The starting design was a 124-residue nanobody (VHH) modelled against a CipC-like antibiotic response protein.

Target sequence: MGFFDDDSHQARAHQEYHNLDHSNEEHKSKFSHELVAGAASWESMRAYEHHCEKNGKPASHAHAKELLAGFAGAFVDKEFESKGLDFLDKERAKHHAKQQVEEASRREYY

Starting design: EVQLVESGGGLVQPGGSLRLSCAASGFFFSIYSMGWFRQAPGQEREFVALIKNGGDGTDYSDSAKGRFTISRDNAKNTVYLQMNSLKPEDTGVYFCAADIFGTTADDFTDADYWGQGTQVTVSS

Co-folded model of the target and the binder:
């Protein structure tokens, strides 16, 4: 499951996010920018692993961070658009998701 | 847990139509390319159609072109296959697949996720 442990904040956020129904008004209070960010960072690490399996690891940690931040930002944007999450702070979600994947990427180059 | 659940299969006469659905859960559906594959008994699984994650492209097998239409609804996490002018050769189990970098049929050979399939039978 990528760089994140199964009991990490990101793994829990991903699971919780996908157990919620964005079209159910009773679930709206359970959404937060932190929840979406954790879920997006988890998805971004999976995409990164898939990318590396096909293309090899980026040449440097700096390139890996750029790639992961790109995934994280794009995944938040696409999910907000597709699920109508405009009641949440998208820019905070993107910022948090990018931070999480950048922190996690240190394992890859340590 | 990731799930892809196909539905809408059944028995239909040649010339008939069916609409397959694949309901996805457990991942960010909107960032995945989606595909439909089919398998007849004793045959290898074969590509039918794909739709890219950006909604900017579809591709079809030669046998599907002009008869089948793939579409997606990212809000409902669902991909569809509208099948018209069905022929006995279309008989098989139809599988939904998801791949985050899928742009060609070959990319789906190692797709990230697969459904369990739905049976389509076209017989006179």
């Amino acid at each position: 499951m990528g760089f994140f442990d199964d009991d990490s904040h990101q793994a829990r956020a991903h699971q919780e996010y996908h157990n919620l129904d964005h079209s159910n008004e009773e679930h709206k209070s359970k959404f937060s920018h932190e929840l979406v960010a954790g879920a997006a960072s988890w998805e971004s690490m999976r995409a990164y692993e898939h990318h590396c399996e096909k293309n090899g690891k980026p040449a440097s940690h700096a390139h890996a961070k750029e790639l992961l931040a790109g995934f994280a930002g794009a995944f938040v944007d696409k999910e907000f658009e597709s699920k109508g999450l405009d009641f949440l702070d998208k820019e905070r979600a993107k910022h948090h998701a990018k931070q999480q994947v950048e922190e996690a990427s240190r394992r890859e180059y340590y | 847990e990731v799930q892809l659940v196909e539905s809408g299969g059944g028995l239909v006469q040649p010339g008939g139509s069916l609409r397959l659905s694949c309901a996805a859960s457990g991942f960010f559906f909107s960032i995945y390319s989606m595909g439909w594959f089919r398998q007849a008994p004793g045959q290898e699984r074969e590509f039918v159609a794909l739709i890219k994650n950006g909604g900017d492209g579809t591709d079809y097998s030669d046998s599907a072109k002009g008869r089948f239409t793939i579409s997606r609804d990212n809000a409902k996490n669902t991909v569809y296959l509208q099948m018209n002018s069905l022929k006995p050769e279309d008989t098989g189990v139809y599988f939904c697949a998801a791949d985050i970098f899928g742009t060609t049929a070959d990319d789906f050979t190692d797709a990230d996720y697969w459904g369990q399939g739905t049976q389509v039978t076209v017989s006179s």

All structures and binding effects described here were predicted by computation, and none was measured. Residues are numbered sequentially along each chain, not by an antibody scheme.

The binder sat on a mostly helical surface. In CDR1, F28 lay against target Y17, H18, A39, A40, E43 and E79, and its backbone hydrogen-bonded to E43. Binder I31 rested on target E43, F75 and K78, while binder S30 and Y32 hydrogen-bonded to target E79 and E43, respectively.

In CDR3, I100 and F101 together covered target A47, H50, H51, F71 and F75. Binder D99 formed a salt bridge with target K54, and binder D112 and Y113 hydrogen-bonded to target H50 and R46, respectively. CDR2 and the framework added hydrogen bonds to target K78, K83 and H22. Each design below was made from the best one so far, called the template.

## Design 1: F28->I

The CDR1 swap F28->I weakened predicted binding to the target. The phenylalanine had spanned a patch reaching from target Y17 and H18 across A39 and A40 to E79. The variant could not be placed reliably, so its contacts were unknown, but a shorter side chain that branches near the backbone may have lacked the reach for this patch.

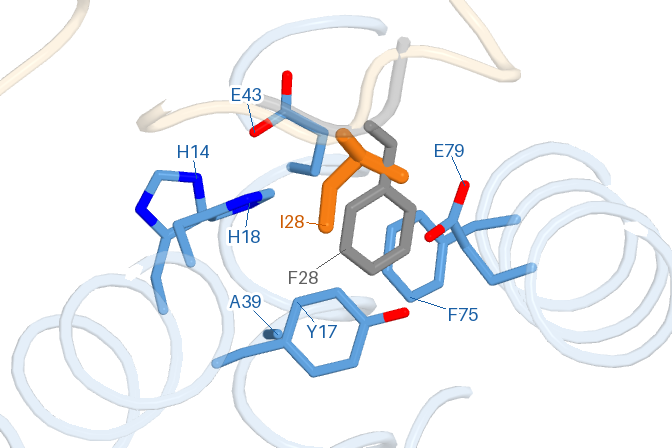
F28->I among target Y17, H18, A39, E43 and E79, with the old side chain in gray, the new one in orange and target residues in blue. The close-ups each come from a single predicted structure, whose polar contacts are dashed; the text follows the consensus of the predictions, so the two can differ.

## Design 2: F27->N, S30->L, F101->S

Applied together, F27->N, S30->L and F101->S were predicted to be detrimental to binding. Binder F27 had only grazed the target, but S30 had hydrogen-bonded to target E79, and binder F101 had leaned on target H50, H51 and F71. Leucine has no hydroxyl and serine no ring, so either loss could have mattered. No dependable pose emerged, and the swaps could not be judged separately.

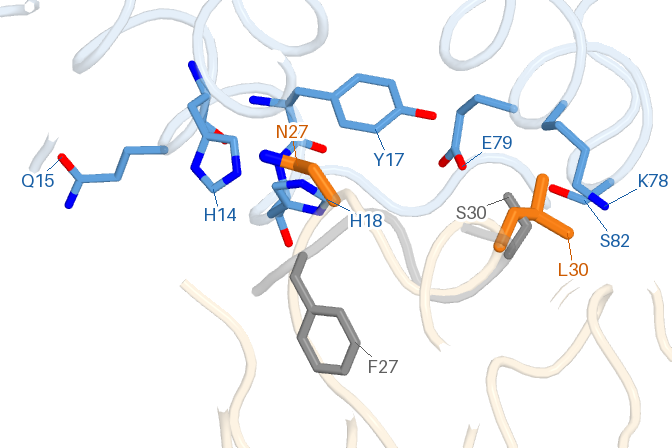
F27->N and S30->L, laid onto the template's pose, with target H14, H18, K78 and E79.

## Design 3: G26->D, F28->L, Y113->G

When G26->D, F28->L and Y113->G were introduced into the template, modelled binding was weakened. The swaps put a charge near target H14 and H18, shrank the side chain lying on target A39 and A40, and removed the tyrosine that bonded to target R46. The new pose was uncertain, and any of these changes might have contributed.

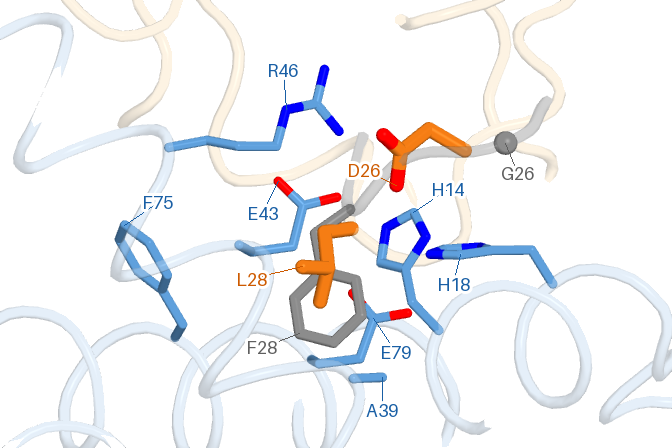
F28->L and G26->D, overlaid on the template's pose, with target H14, H18, A39, E43 and R46.

## Design 4: F101->V

My read of the prediction for F101->V was a probable loss in affinity. This CDR3 ring had lain against target H50, H51 and F71, all ring-bearing side chains themselves. Valine is hydrophobic too, but probably too small to cover them, although there was no trustworthy pose to confirm this.

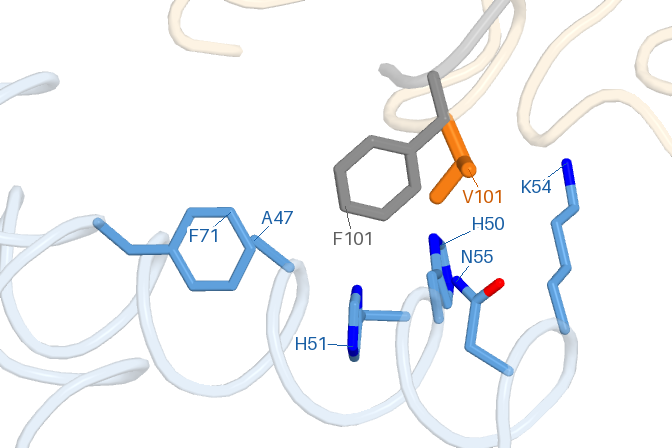
F101->V beside target A47, H50, H51 and F71.

## Design 5: F28->H

Where F28->H was made, the binder's predicted affinity fell steeply. Histidine kept a flat ring but brought polar nitrogens to the site beside the methyl groups of target A39 and A40. The variant's placement was unresolved. I inferred that the site favored a nonpolar side chain and that a ring alone was not enough.

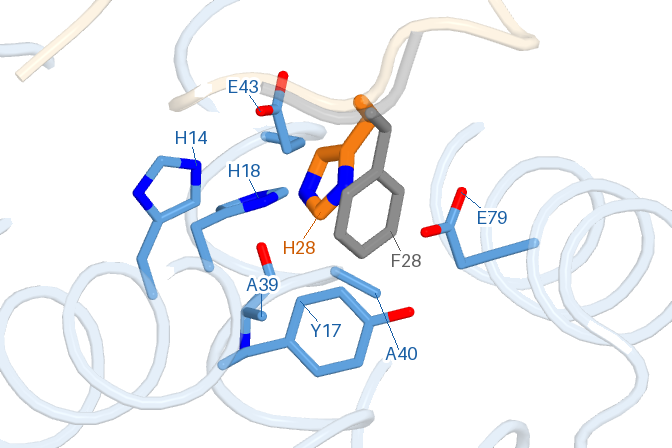
F28->H, laid onto the template's pose, among target Y17, H18, A39, A40 and E43.

## Design 6: F27->L

Carrying F27->L, the binder was predicted to bind worse than the template. This CDR1 phenylalanine had only brushed target H14, H18 and E43, yet the leucine variant could not be positioned with confidence. Such light contacts did not explain the loss.

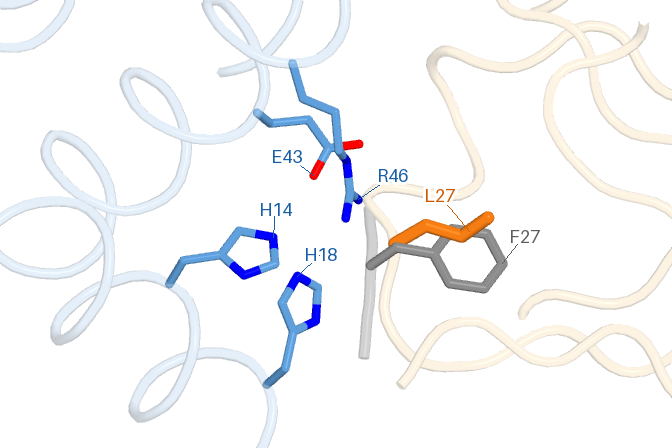
F27->L near target H14, H18, E43 and R46.

## Design 7: G26->R

G26->R left predicted binding about the same. The glycine, at the start of CDR1, had scarcely met target H14 and H18. Arginine hydrogen-bonded to target N19 and, through its backbone, to target R46. Elsewhere, binder D112 gained packing against target H50 while binder F101 lost it. The new bonds brought no clear net benefit, and the template stayed as it was.

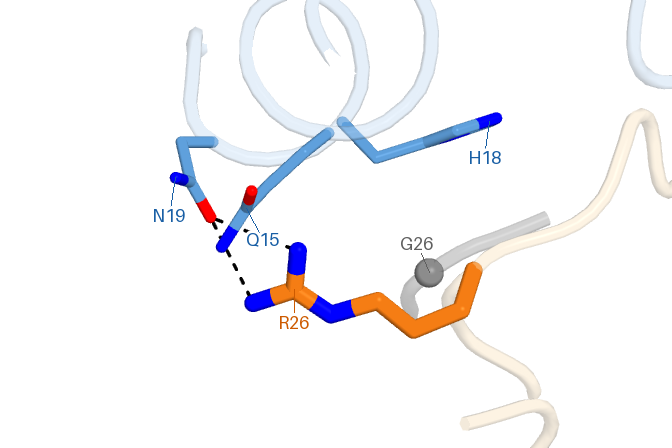
G26->R with target Q15, H18 and N19.

## Design 8: G26->R, F28->Y, D99->Y

In this binder, G26->R, F28->Y and D99->Y together were computed to harm binding. One tyrosine added a hydroxyl to the ring that had lain on target A39 and A40, and the other removed the charge paired with target K54. No reliable pose was found. Since the arginine alone had been neutral, I suspected one or both tyrosines.

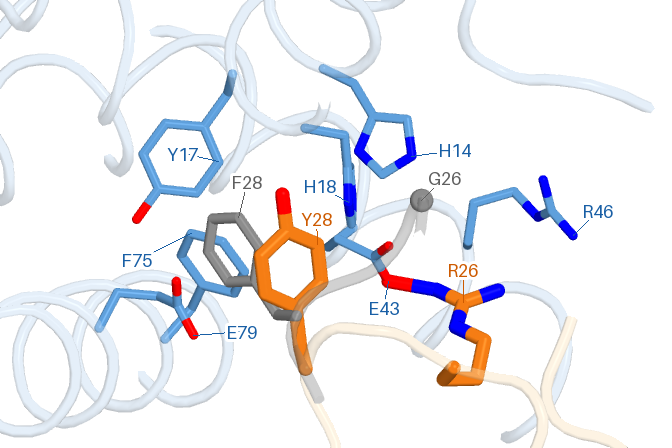
F28->Y and G26->R with target H14, Y17, H18, E43 and R46.

## Design 9: F28->M, I31->M, D99->N

When F28->M, I31->M and D99->N entered the template, predicted binding was greatly improved. Binder M28 kept most of the ring's partners and the backbone bond to target E43, giving up target H18 and reaching F75. Binder M31 stayed on target F75 and K78 while trading E43 for A74. Binder N99 only skimmed target K54, ending the salt bridge, and binder N53 lost its backbone bond to target K78.

The flexible, unbranched methionines may have fitted around target F75 well enough to outweigh the lost polar contacts, but no single swap could be credited. This design became the template, with all three swaps carried forward.

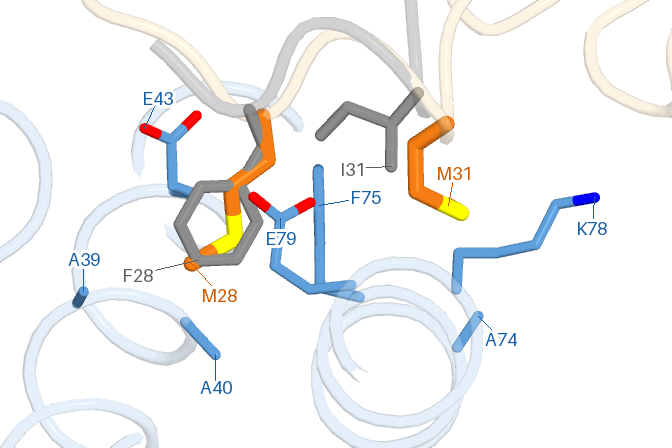
F28->M and I31->M among target A39, A40, E43, A74, F75 and K78.

## Design 10: Y32->A, N53->S, I100->L

I read the prediction for Y32->A, N53->S and I100->L as probably a large loss in affinity. In the new template, binder Y32 and I100 both pressed on target F75, with I100 also reaching target F71, while binder N53 hardly touched target K78. Poorer packing around F75 was a plausible cause, but the pose was uncertain and no swap was tested alone.

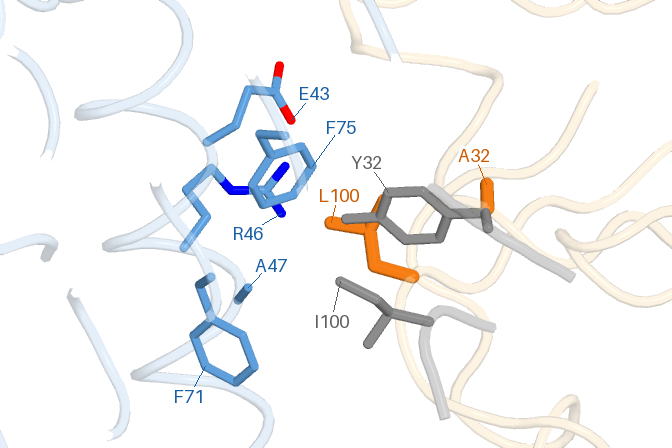
I100->L and Y32->A with target E43, A47, F71 and F75.

## Design 11: M28->T

With M28->T in place, computed affinity dropped sharply. Methionine had stretched across target Y17, A39, A40, E43, F75 and E79, and the variant had no convincing pose. Threonine is short, branched and polar, so it may have combined the drawbacks suspected earlier for isoleucine and histidine.

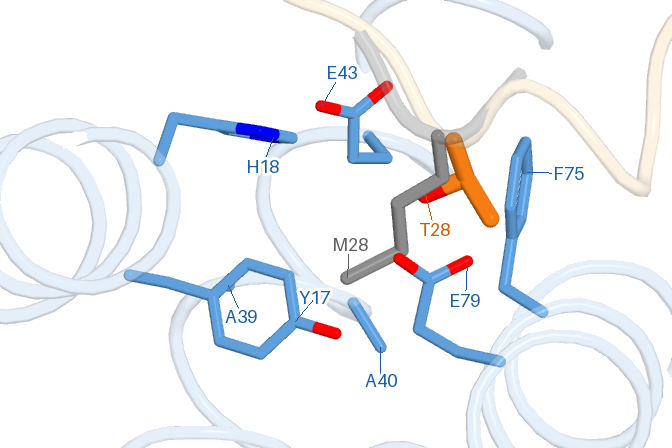
M28->T, set onto the template's pose, among target Y17, A39, A40, E43 and F75.

## Design 12: S30->W, Y32->V, D112->S

Bearing S30->W, Y32->V and D112->S, the binder was expected to bind far worse than the template. The small S30 had nestled against target K78 and bonded to E79, where tryptophan may have been too bulky. The other swaps removed a ring from target F75 and an aspartate that lay on target H50 and formed a salt bridge with K54. The variant could not be placed reliably, and the loss could not be apportioned.

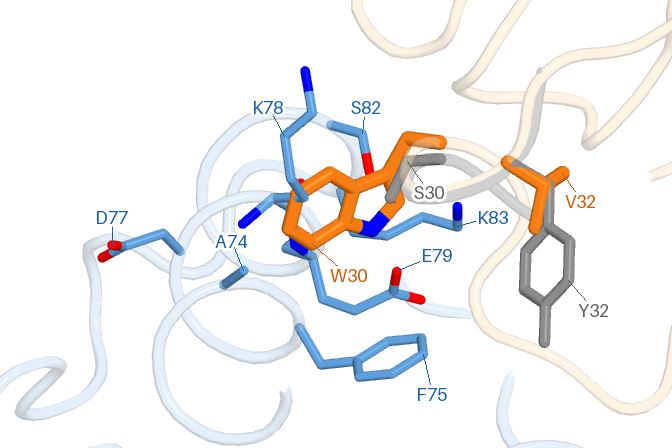
S30->W and Y32->V, laid onto the template's pose, with target F75, K78, E79 and S82.

## Design 13: M31->N

M31->N greatly weakened modelled binding. Asparagine still lay against target F75 and K78 but no longer reached A74. A shorter, polar amide probably made a poor partner for a methyl group, a phenyl ring and the hydrocarbon stem of a lysine, a surface that had accepted both isoleucine and methionine.

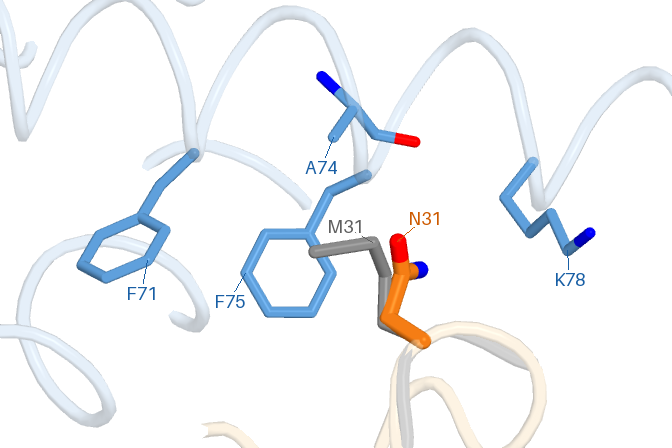
M31->N beside target F71, A74, F75 and K78.

## Design 14: G26->R

Applied to the current template, G26->R was predicted to be beneficial for binding. Here the glycine backbone had bonded to target H14 and R46. Arginine kept the first bond and lost the second, while its long side chain lay along target H18 and hydrogen-bonded to N19 and the backbone of Q15.

The same swap had been neutral in design 7. Its fuller engagement of this helix may have made the difference, perhaps because CDR1 now sat a little differently. The design became the template.

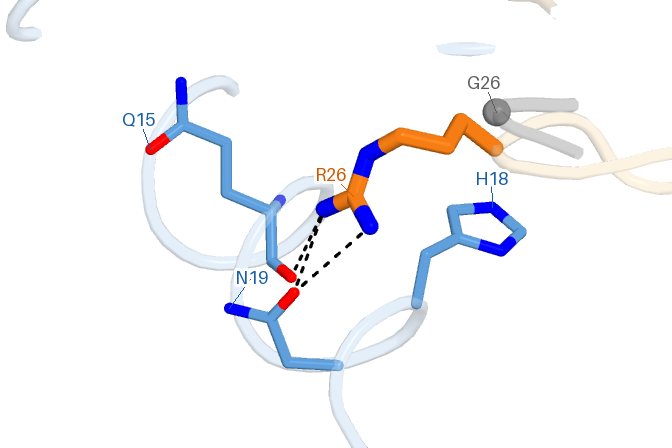
G26->R alongside target Q15, H18 and N19.

## Design 15: F27->L, S30->R, F101->Y

When F27->L, S30->R and F101->Y were introduced, predicted binding was much weakened. Binder S30 had rested on target K78, which could repel an arginine, and binder F101 had lain on target H51 and F71, where an added hydroxyl might not fit. F27->L, at a position with little contact, had already been unfavorable alone. With no settled pose, all three remained suspects.

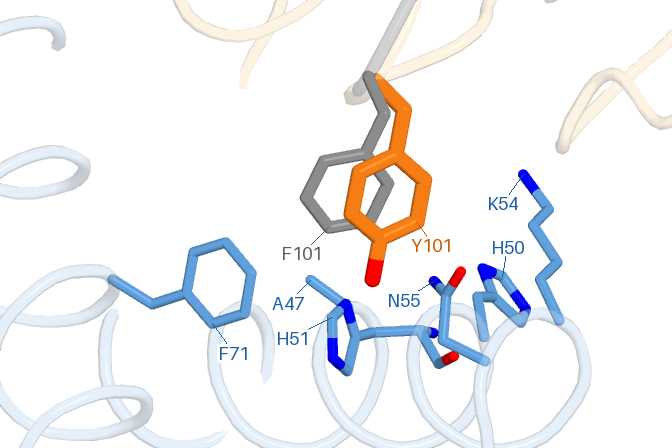
F101->Y, overlaid on the template's pose, with target H50, H51, K54 and F71.

## Design 16: M28->T

My read on M28->T in this template was a probable large loss in computed affinity. Methionine had held the same patch around target A39, A40 and F75, and threonine again gave no dependable placement. The added bonds from binder R26 apparently could not make up for that packing.

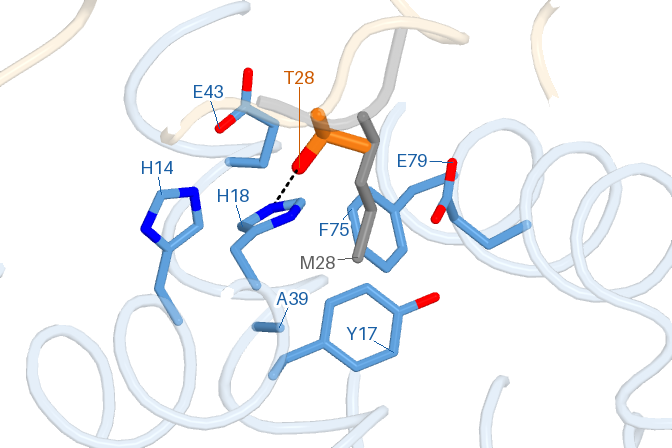
M28->T with target Y17, A39, E43, F75 and E79.

## Design 17: N53->Q, D110->E, Y113->Q

Where N53->Q, D110->E and Y113->Q were made, predicted affinity declined. Binder D110 had lain against target K54 and bonded to it through the backbone, whereas glutamate only grazed it. Binder Y113 had bonded to target R46 and rested on H50, and its replacement made no lasting contact. Neither did binder Q53, though the asparagine there had barely reached target K78. The CDR3 losses seemed the likelier cause, but neither was isolated.

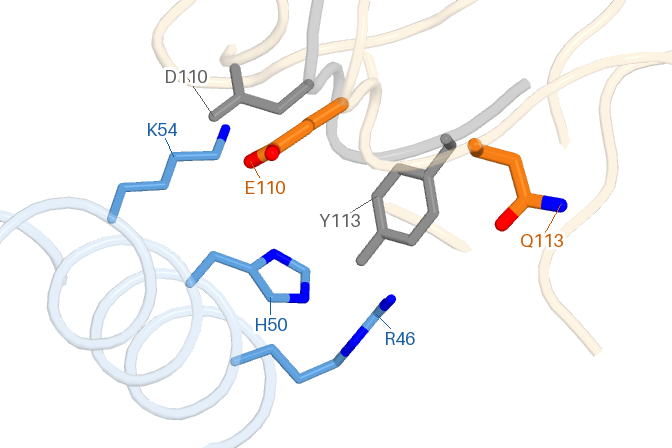
D110->E and Y113->Q with target R46, H50 and K54.

## Design 18: F27->I

Carrying F27->I, the binder was predicted to bind better than the template. Both residues made only glancing contact with target H18, E43 and R46, so the contacts did not explain the gain. Leucine, of the same size, had been unfavorable in the starting design. Isoleucine's branching near the backbone might have helped shape CDR1, but that was conjecture across different templates. This design became the template.

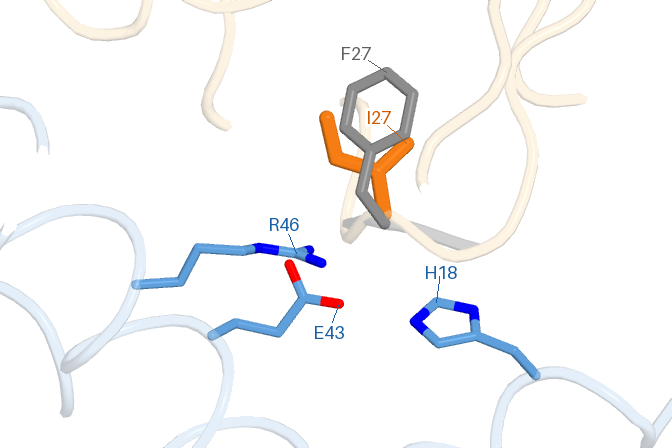
F27->I near target H18, E43 and R46.

## Design 19: F29->W

F29->W greatly weakened predicted binding. Binder F29 had just brushed target E79, and tryptophan made no consistent target contact, a change too small to explain the result. This CDR1 position often points into the body of a nanobody, so the larger ring may have displaced the loop carrying binder M28 and M31. The swap was not kept.

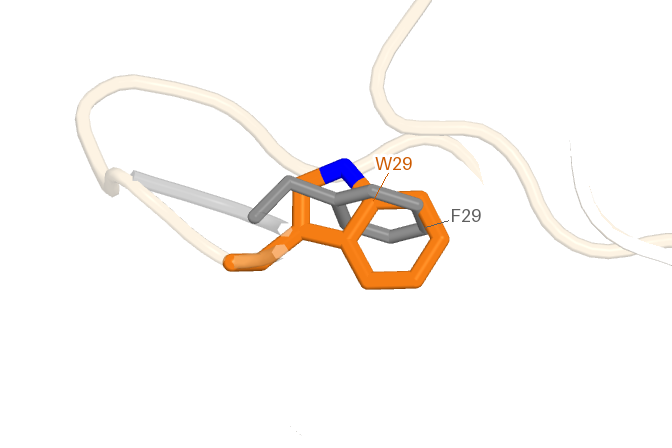
F29->W, with no target residue close enough to be drawn.

## The final design

The best overall was design 18, which carried G26->R, F27->I, F28->M, I31->M and D99->N. It was predicted to bind far better than the starting design, and its interface was modelled with confidence.

Final sequence: EVQLVESGGGLVQPGGSLRLSCAASRIMFSMYSMGWFRQAPGQEREFVALIKNGGDGTDYSDSAKGRFTISRDNAKNTVYLQMNSLKPEDTGVYFCAANIFGTTADDFTDADYWGQGTQVTVSS

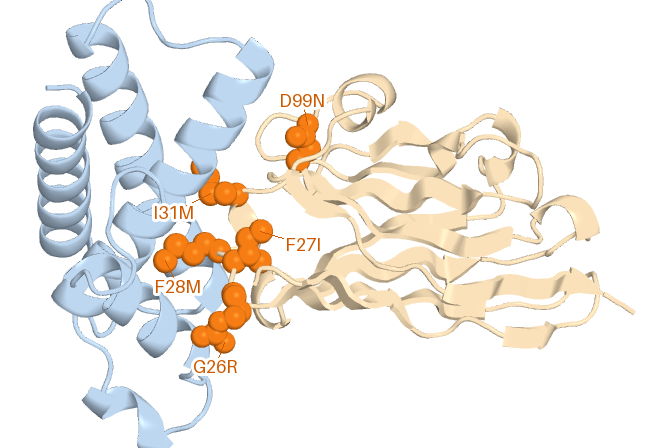
The whole final complex, with the target in pale blue, the binder in pale orange and the side chains that differ from the start as orange spheres.

## What the target wanted from a binder

The predictions favored nonpolar packing around target F75 and the nearby A39, A40 and A74. Long, flexible methionines at binder positions 28 and 31 supplied it in the best design, and a short polar replacement at either was very costly. Binder Y32 and I100 also lay on target F75, though they were changed only in combination with other swaps. Beside target H51 and F71, binder position 101 did better with phenylalanine than with the smaller valine.

Polar contacts surrounded this core. Binder R26 ended up bonded to target Q15, N19 and R46, but helped only after the swaps of design 9. A small S30 sat by target K78, and binder D110, D112 and Y113 together held target K54, H50 and R46. Every design that altered those four fared worse, always with other swaps present. A charge at binder position 99 appeared dispensable, since the final N99 hydrogen-bonded to target K54 while binder D112 supplied the salt bridge.

Positions with little target contact also mattered, and the predictions favored isoleucine at binder position 27 and phenylalanine at 29. They argued against leucine at 27, tryptophan at 29, short or polar side chains at 28 and 31, and removing the ring at 101.